User: How can a small helical binder cover a surface where oily side chains sit beside polar groups that need hydrogen bonds once water is displaced? The target is the HTH-type transcriptional activator hxlR.

Target sequence: MVLNCKYEAVLEVLFGKWKTVILFNLFSNGTMRFSELQKAIPDITKKMLTHHLRELEYHDIVHREVYQQVPPKVEYSISAYGRSLLPVLLAMNEWGMAHGKHLTELYGEESGQ

Starting 63-residue minibinder: SLPEVQRRANAALRRDPGREGRREAFRIAQDAAEEAKRRGASEDEFGILAFFSLYYGFLAAQR

Backbone model:
């Protein structure tokens, strides 16, 4: 095995298609039920959503809460540990915005800026 | 609000799923992030808007 399993998980969280979209929805909307996530991601199958949520839960990026009531309620949210991704995302975006400004200075400014 | 930014960006994708619609969704996310920076939004809110920009930027880069 050439790849480190723990490092692989980092790459999947940051660059994996379905994991990225799931995290995007949980960050933007807060706590969501399975059906709400499925509606928010129309191209994902139930099997795919289940699989990725289980992986994200295993890595403690997503928290799954089961409420004992009638009918039972299951909710997903970003875990306290999962919030550690935000400084990384902020740094990437700050570089991206600075890069965009740099290109504008090289090749022309947009009106209204 | 964060859900409002998501709704606006996704509406742009629904109106035009092609390259121009993806670029418009990205522009909406970028404008929201810049506005949040100007008004001094919380680190959490700005981090999430940064994630919006990265997500829609990735979509806009797709062929």
């Amino acid at each position: 095995m050439v790849l480190n399993c723990k490092y692989e998980a980092v790459l999947e969280v940051l660059f994996g298609k379905w994991k990225t979209v799931i995290l995007f929805n949980l960050f933007s909307n807060g706590t969501m039920r399975f059906s709400e996530l499925q509606k928010a991601i129309p191209d994902i199958t139930k099997k795919m959503l289940t699989h990725h949520l289980r992986e994200l839960e295993y890595h403690d990026i997503v928290h799954r809460e089961v409420y004992q009531q009638v009918p039972p309620k299951v909710e997903y949210s970003i875990s306290a540990y999962g919030r550690s991704l935000l400084p990384v995302l902020l740094a990437m975006n700050e570089w991206g915005m600075a890069h965009g400004k740099h290109l504008t200075e090289l090749y022309g400014e947009e009106s209204g800026q | 609000s964060l859900p409002e930014v998501q709704r606006r960006a996704n509406a742009a994708l629904r109106r035009d799923p092609g390259r121009e619609g993806r670029r418009e969704a990205f522009r909406i996310a970028q404008d929201a992030a810049e506005e949040a920076k100007r008004r001094g939004a919380s680190e959490d809110e700005f981090g999430i808007l940064a994630f919006f920009s990265l997500y829609y930027g990735f979509l806009a880069a797709q062929r």

Expert: It has to match both shape and polarity along the target's helices. All structures here are predicted, and every binding outcome is computed from them rather than measured.

User: What does L54K do in the binder's third helix?

Expert: The starting design has no reliable docking position, so L54 has no assignable partners. Predicted affinity decreases. Lysine puts a charge in place of a hydrophobic group, but this variant's placement is also uncertain, leaving the cause open.

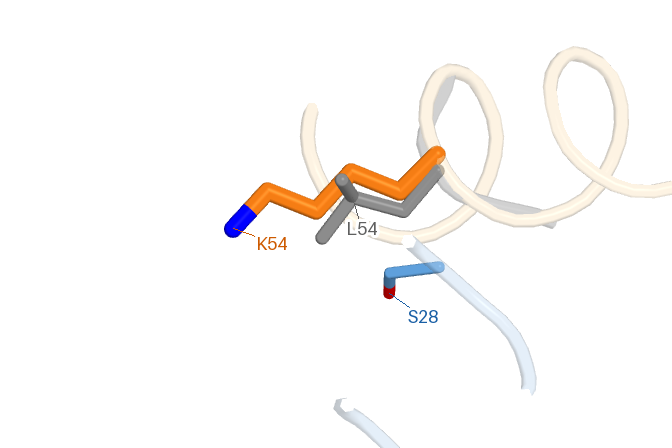
L54K near target S28, with the old binder laid onto the new pose; close-ups show the old side chain gray, the new one orange and target residues blue. The close-ups each come from a single predicted structure, whose polar contacts are dashed; only those that persist from model to model count as bonds in the text.

User: What about E34W, D44Q and L54V together?

Expert: E34 lies in helix 2 and the others in helix 3, all without known contacts. The predicted effect is negative. The variant sheds two acidic groups and shortens a leucine, but docking stays unresolved and no single replacement can be blamed.

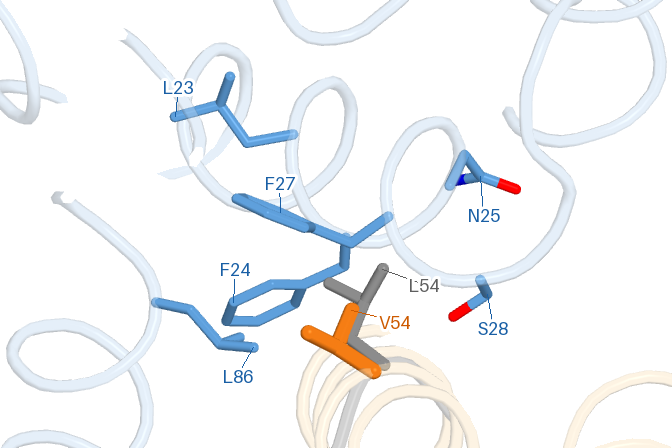
L54V with target L23, F24, N25, F27, S28 and L86, the old binder overlaid on the new pose.

User: And E43R, F52R and Y56F?

Expert: These helix 3 positions likewise lack defined partners. The combination is expected to reduce affinity. It adds positive charge and removes a hydroxyl, with no dependable structure to show which matters.

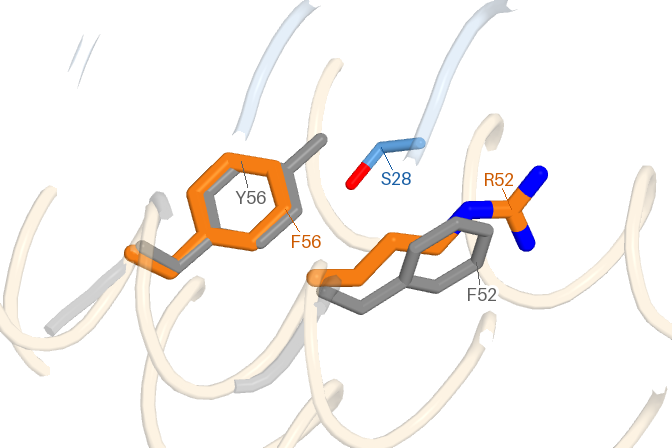
F52R and Y56F near target S28, the old binder overlaid on the new pose.

User: How does Q6M fare in helix 1?

Expert: Q6 cannot be placed against the target with confidence, and the variant is inferior by the score. Methionine lacks glutamine's hydrogen-bonding amide, though no contacts establish that as the cause.

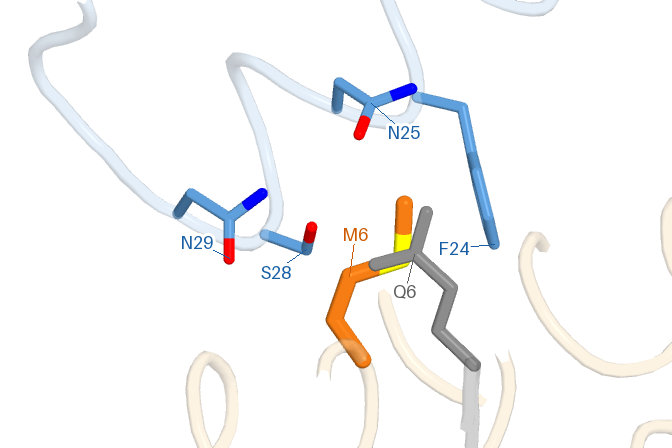
Q6M with target F24, N25, S28 and N29.

User: What if Q6I comes with E34D and D44S?

Expert: That changes one residue in each helix, none with settled contacts. Predicted affinity decreases, and the uncertain docking offers no explanation. The starting sequence remains the working design.

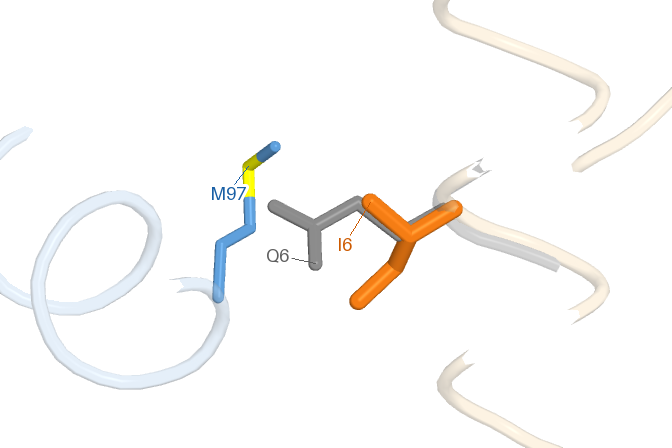
Q6I near target M97, the old binder overlaid on the new pose.

User: What happens with F52Q?

Expert: F52, in helix 3, has no identifiable partner. Predicted affinity increases greatly, and this becomes the working design. The binder now takes a defined position, with Q52 resting against target F24 and hydrogen bonding to target S28. Glutamine probably suits this boundary because its methylenes can meet the ring while its amide satisfies the serine, which phenylalanine cannot do.

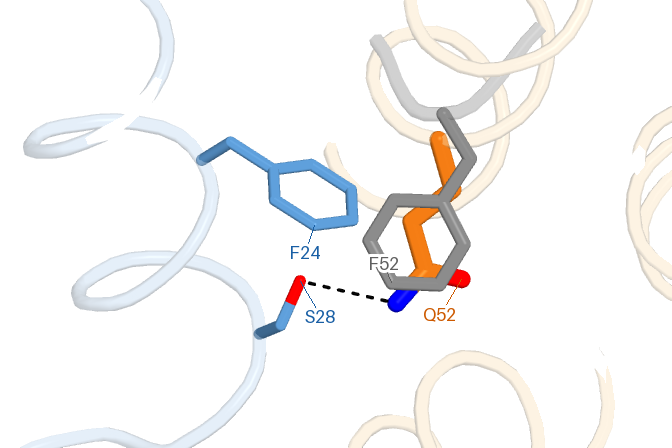
F52Q with target F24 and S28.

User: And F58R on that background?

Expert: F58, further along helix 3, makes no consistent target contact. The replacement is expected to enhance affinity and is kept. R58 hydrogen bonds to the backbone of target F15, suggesting that a long donor reaches a partner unavailable to the ring.

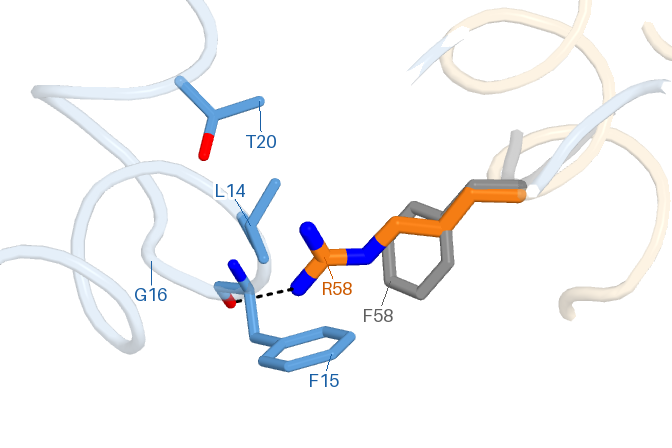
F58R with target L14, F15, G16 and T20.

User: What does Y55W do?

Expert: Y55 in helix 3 lies against target V21 and F24. The predicted effect is negative. Tryptophan keeps both and adds target T20, so the contacts alone do not explain the decline; the larger ring may fit less comfortably.

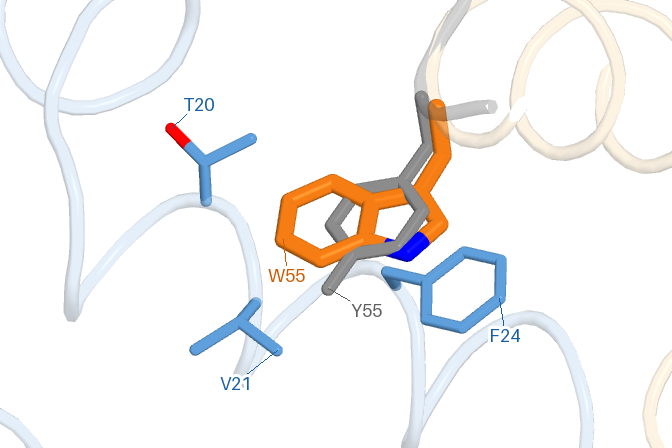
Y55W with target T20, V21 and F24.

User: How about Q6L?

Expert: In the working design, Q6 touches target F24 and S28 and hydrogen bonds to target N25 and N29. Predicted affinity decreases sharply. Leucine preserves the packing but loses both bonds, the likely cause. Elsewhere, binder L2 leaves target S28, while binder R58 gains a hydrogen bond to the backbone of target G16.

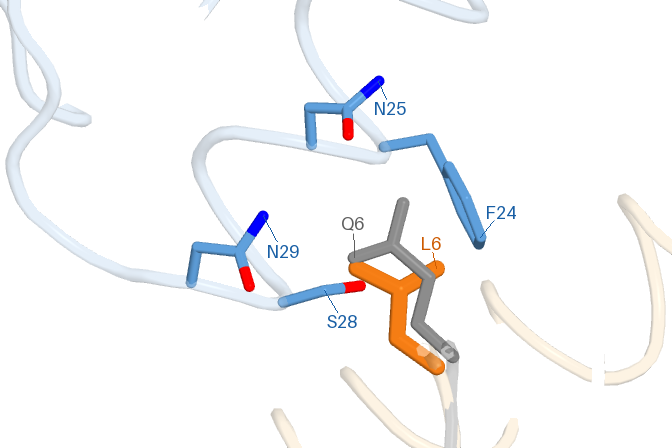
Q6L with target F24, N25, S28 and N29.

User: And F51V?

Expert: F51 projects from helix 3 among target T20, L23, F24, F27 and L89. The variant is far inferior by the score and no longer docks convincingly. Valine is probably too short to span this largely hydrophobic patch.

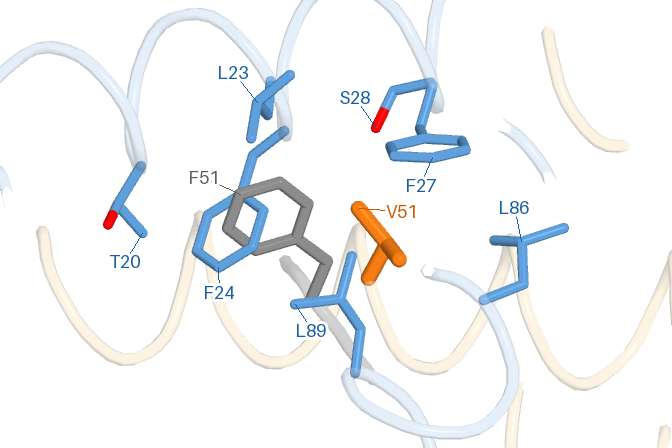
F51V with target T20, L23, F24, F27, S28, L86 and L89.

User: What follows from S53A?

Expert: S53 in helix 3 only grazes target N93. Alanine is expected to reduce affinity. It makes the same glancing contact, so the interface gives no clear reason.

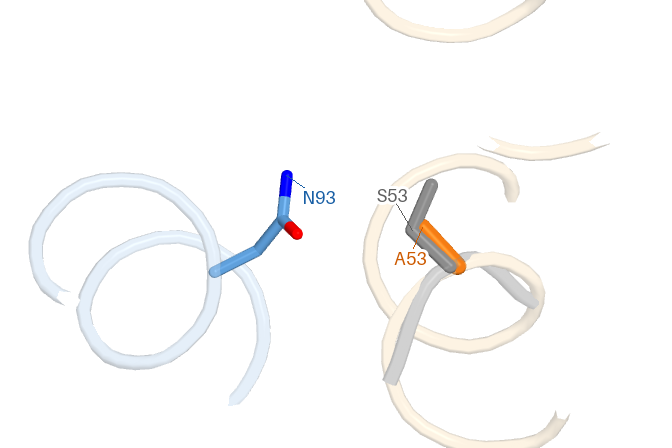
S53A beside target N93.

User: What about Y56F alone?

Expert: Y56 in helix 3 leans on target F24. Predicted affinity decreases. Phenylalanine still meets that ring, which suggests the tyrosine hydroxyl contributes in a way these contacts do not reveal.

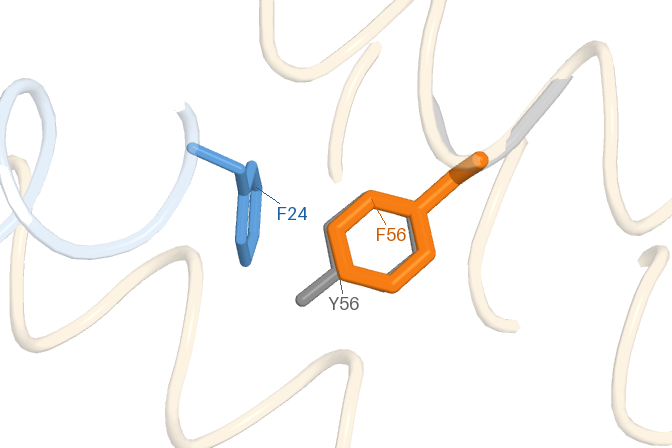
Y56F beside target F24.

User: How does L2P fare?

Expert: L2, at the start of helix 1, touches target S28. The predicted effect is positive, and proline joins the working design. It retains that contact, while binder K37 gains a salt bridge with target E94 and binder R58 a hydrogen bond to the backbone of target G16. Proline is well tolerated where helices begin, and may adjust how the whole binder sits.

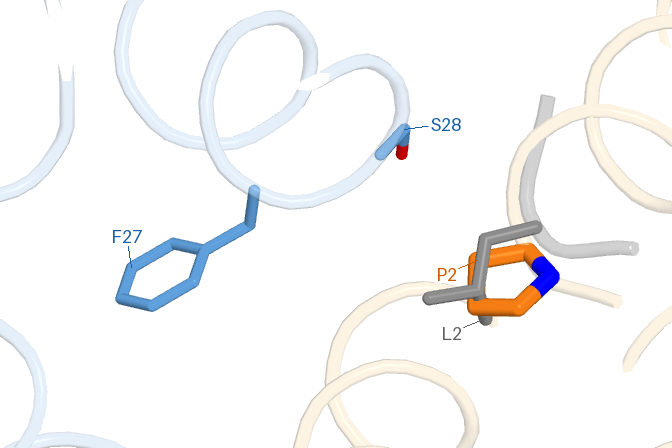
L2P with target F27 and S28.

User: And S53Y?

Expert: S53 still just brushes target N93. Tyrosine is expected to reduce affinity greatly. It presses against target N93 and M97, but the newly gained K37 and R58 interactions disappear, as does the contact between binder F46 and target L90. The bulky ring plausibly levers the binder away from other partners.

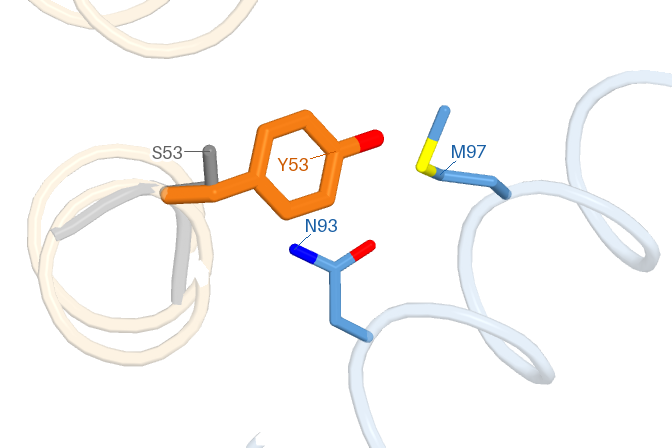
S53Y with target N93 and M97.

User: What do P2T, A33L and R63Q do together?

Expert: P2 touches target S28, while A33 in helix 2 and R63 at the tail have no persistent partners. Predicted affinity increases, and all three are carried forward. T2 keeps the contact with target S28 and adds a hydrogen bond to its backbone. L33 skims target N93 and M97, and Q63 stays unengaged. The added bond may help, but its share cannot be separated from the other changes.

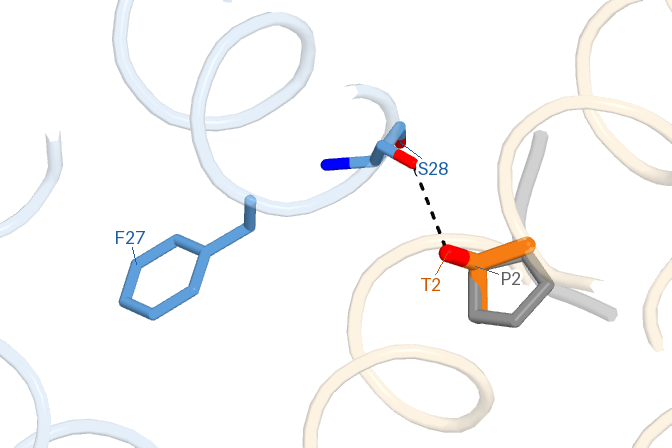
P2T with target F27 and S28.

User: What about Q52R?

Expert: Q52 meets target F24 and hydrogen bonds to target S28. The predicted effect is strongly negative, and the binder loses its defined placement. Arginine can donate hydrogen bonds too, but its length or charge probably prevents the fit that glutamine achieves. Q52 stays.

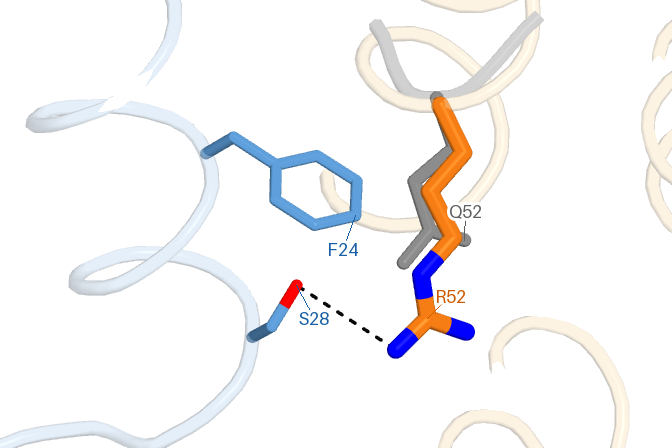
Q52R with target F24 and S28.

User: Which design ranks highest overall?

Expert: The one carrying L2T, A33L, F52Q, F58R and R63Q relative to the start. Its interface is confidently modelled and its predicted affinity is far higher.

Its sequence: STPEVQRRANAALRRDPGREGRREAFRIAQDALEEAKRRGASEDEFGILAFQSLYYGRLAAQQ

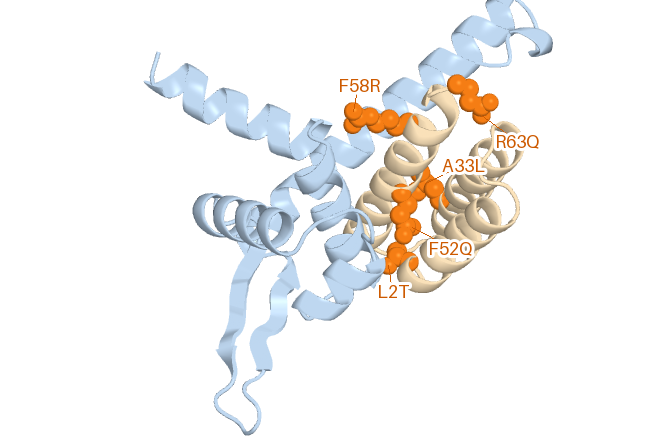
The whole final complex, with the target pale blue, the binder pale orange and side chains that differ from the start as orange spheres.

User: What does this target want from a binder?

Expert: The predictions favor a hydrophobic face on helix 3, centered on a large ring at F51. Around it, binder F46, I48, A50 and L54 cover a patch including target F27, L86, L89, L90 and M92. Binder Y55 and Y56 both meet target F24, and rank above tryptophan and phenylalanine respectively.

At the polar edge, they favor neutral amides: binder Q6 for target N25 and N29, and binder Q52 for target S28. Binder T2 adds a bond to the target backbone, and binder K37 and D44 pair with target E94 and R83 respectively. Arginine is preferred to phenylalanine at binder position 58, although it is not among the final model's main contacts.

The changes most disfavored by the predictions are shrinking F51 to valine, trading the amide of Q6 for leucine, placing phenylalanine or arginine at position 52, and crowding position 53 with tyrosine. Extra contact at one position can come at the cost of the fit elsewhere.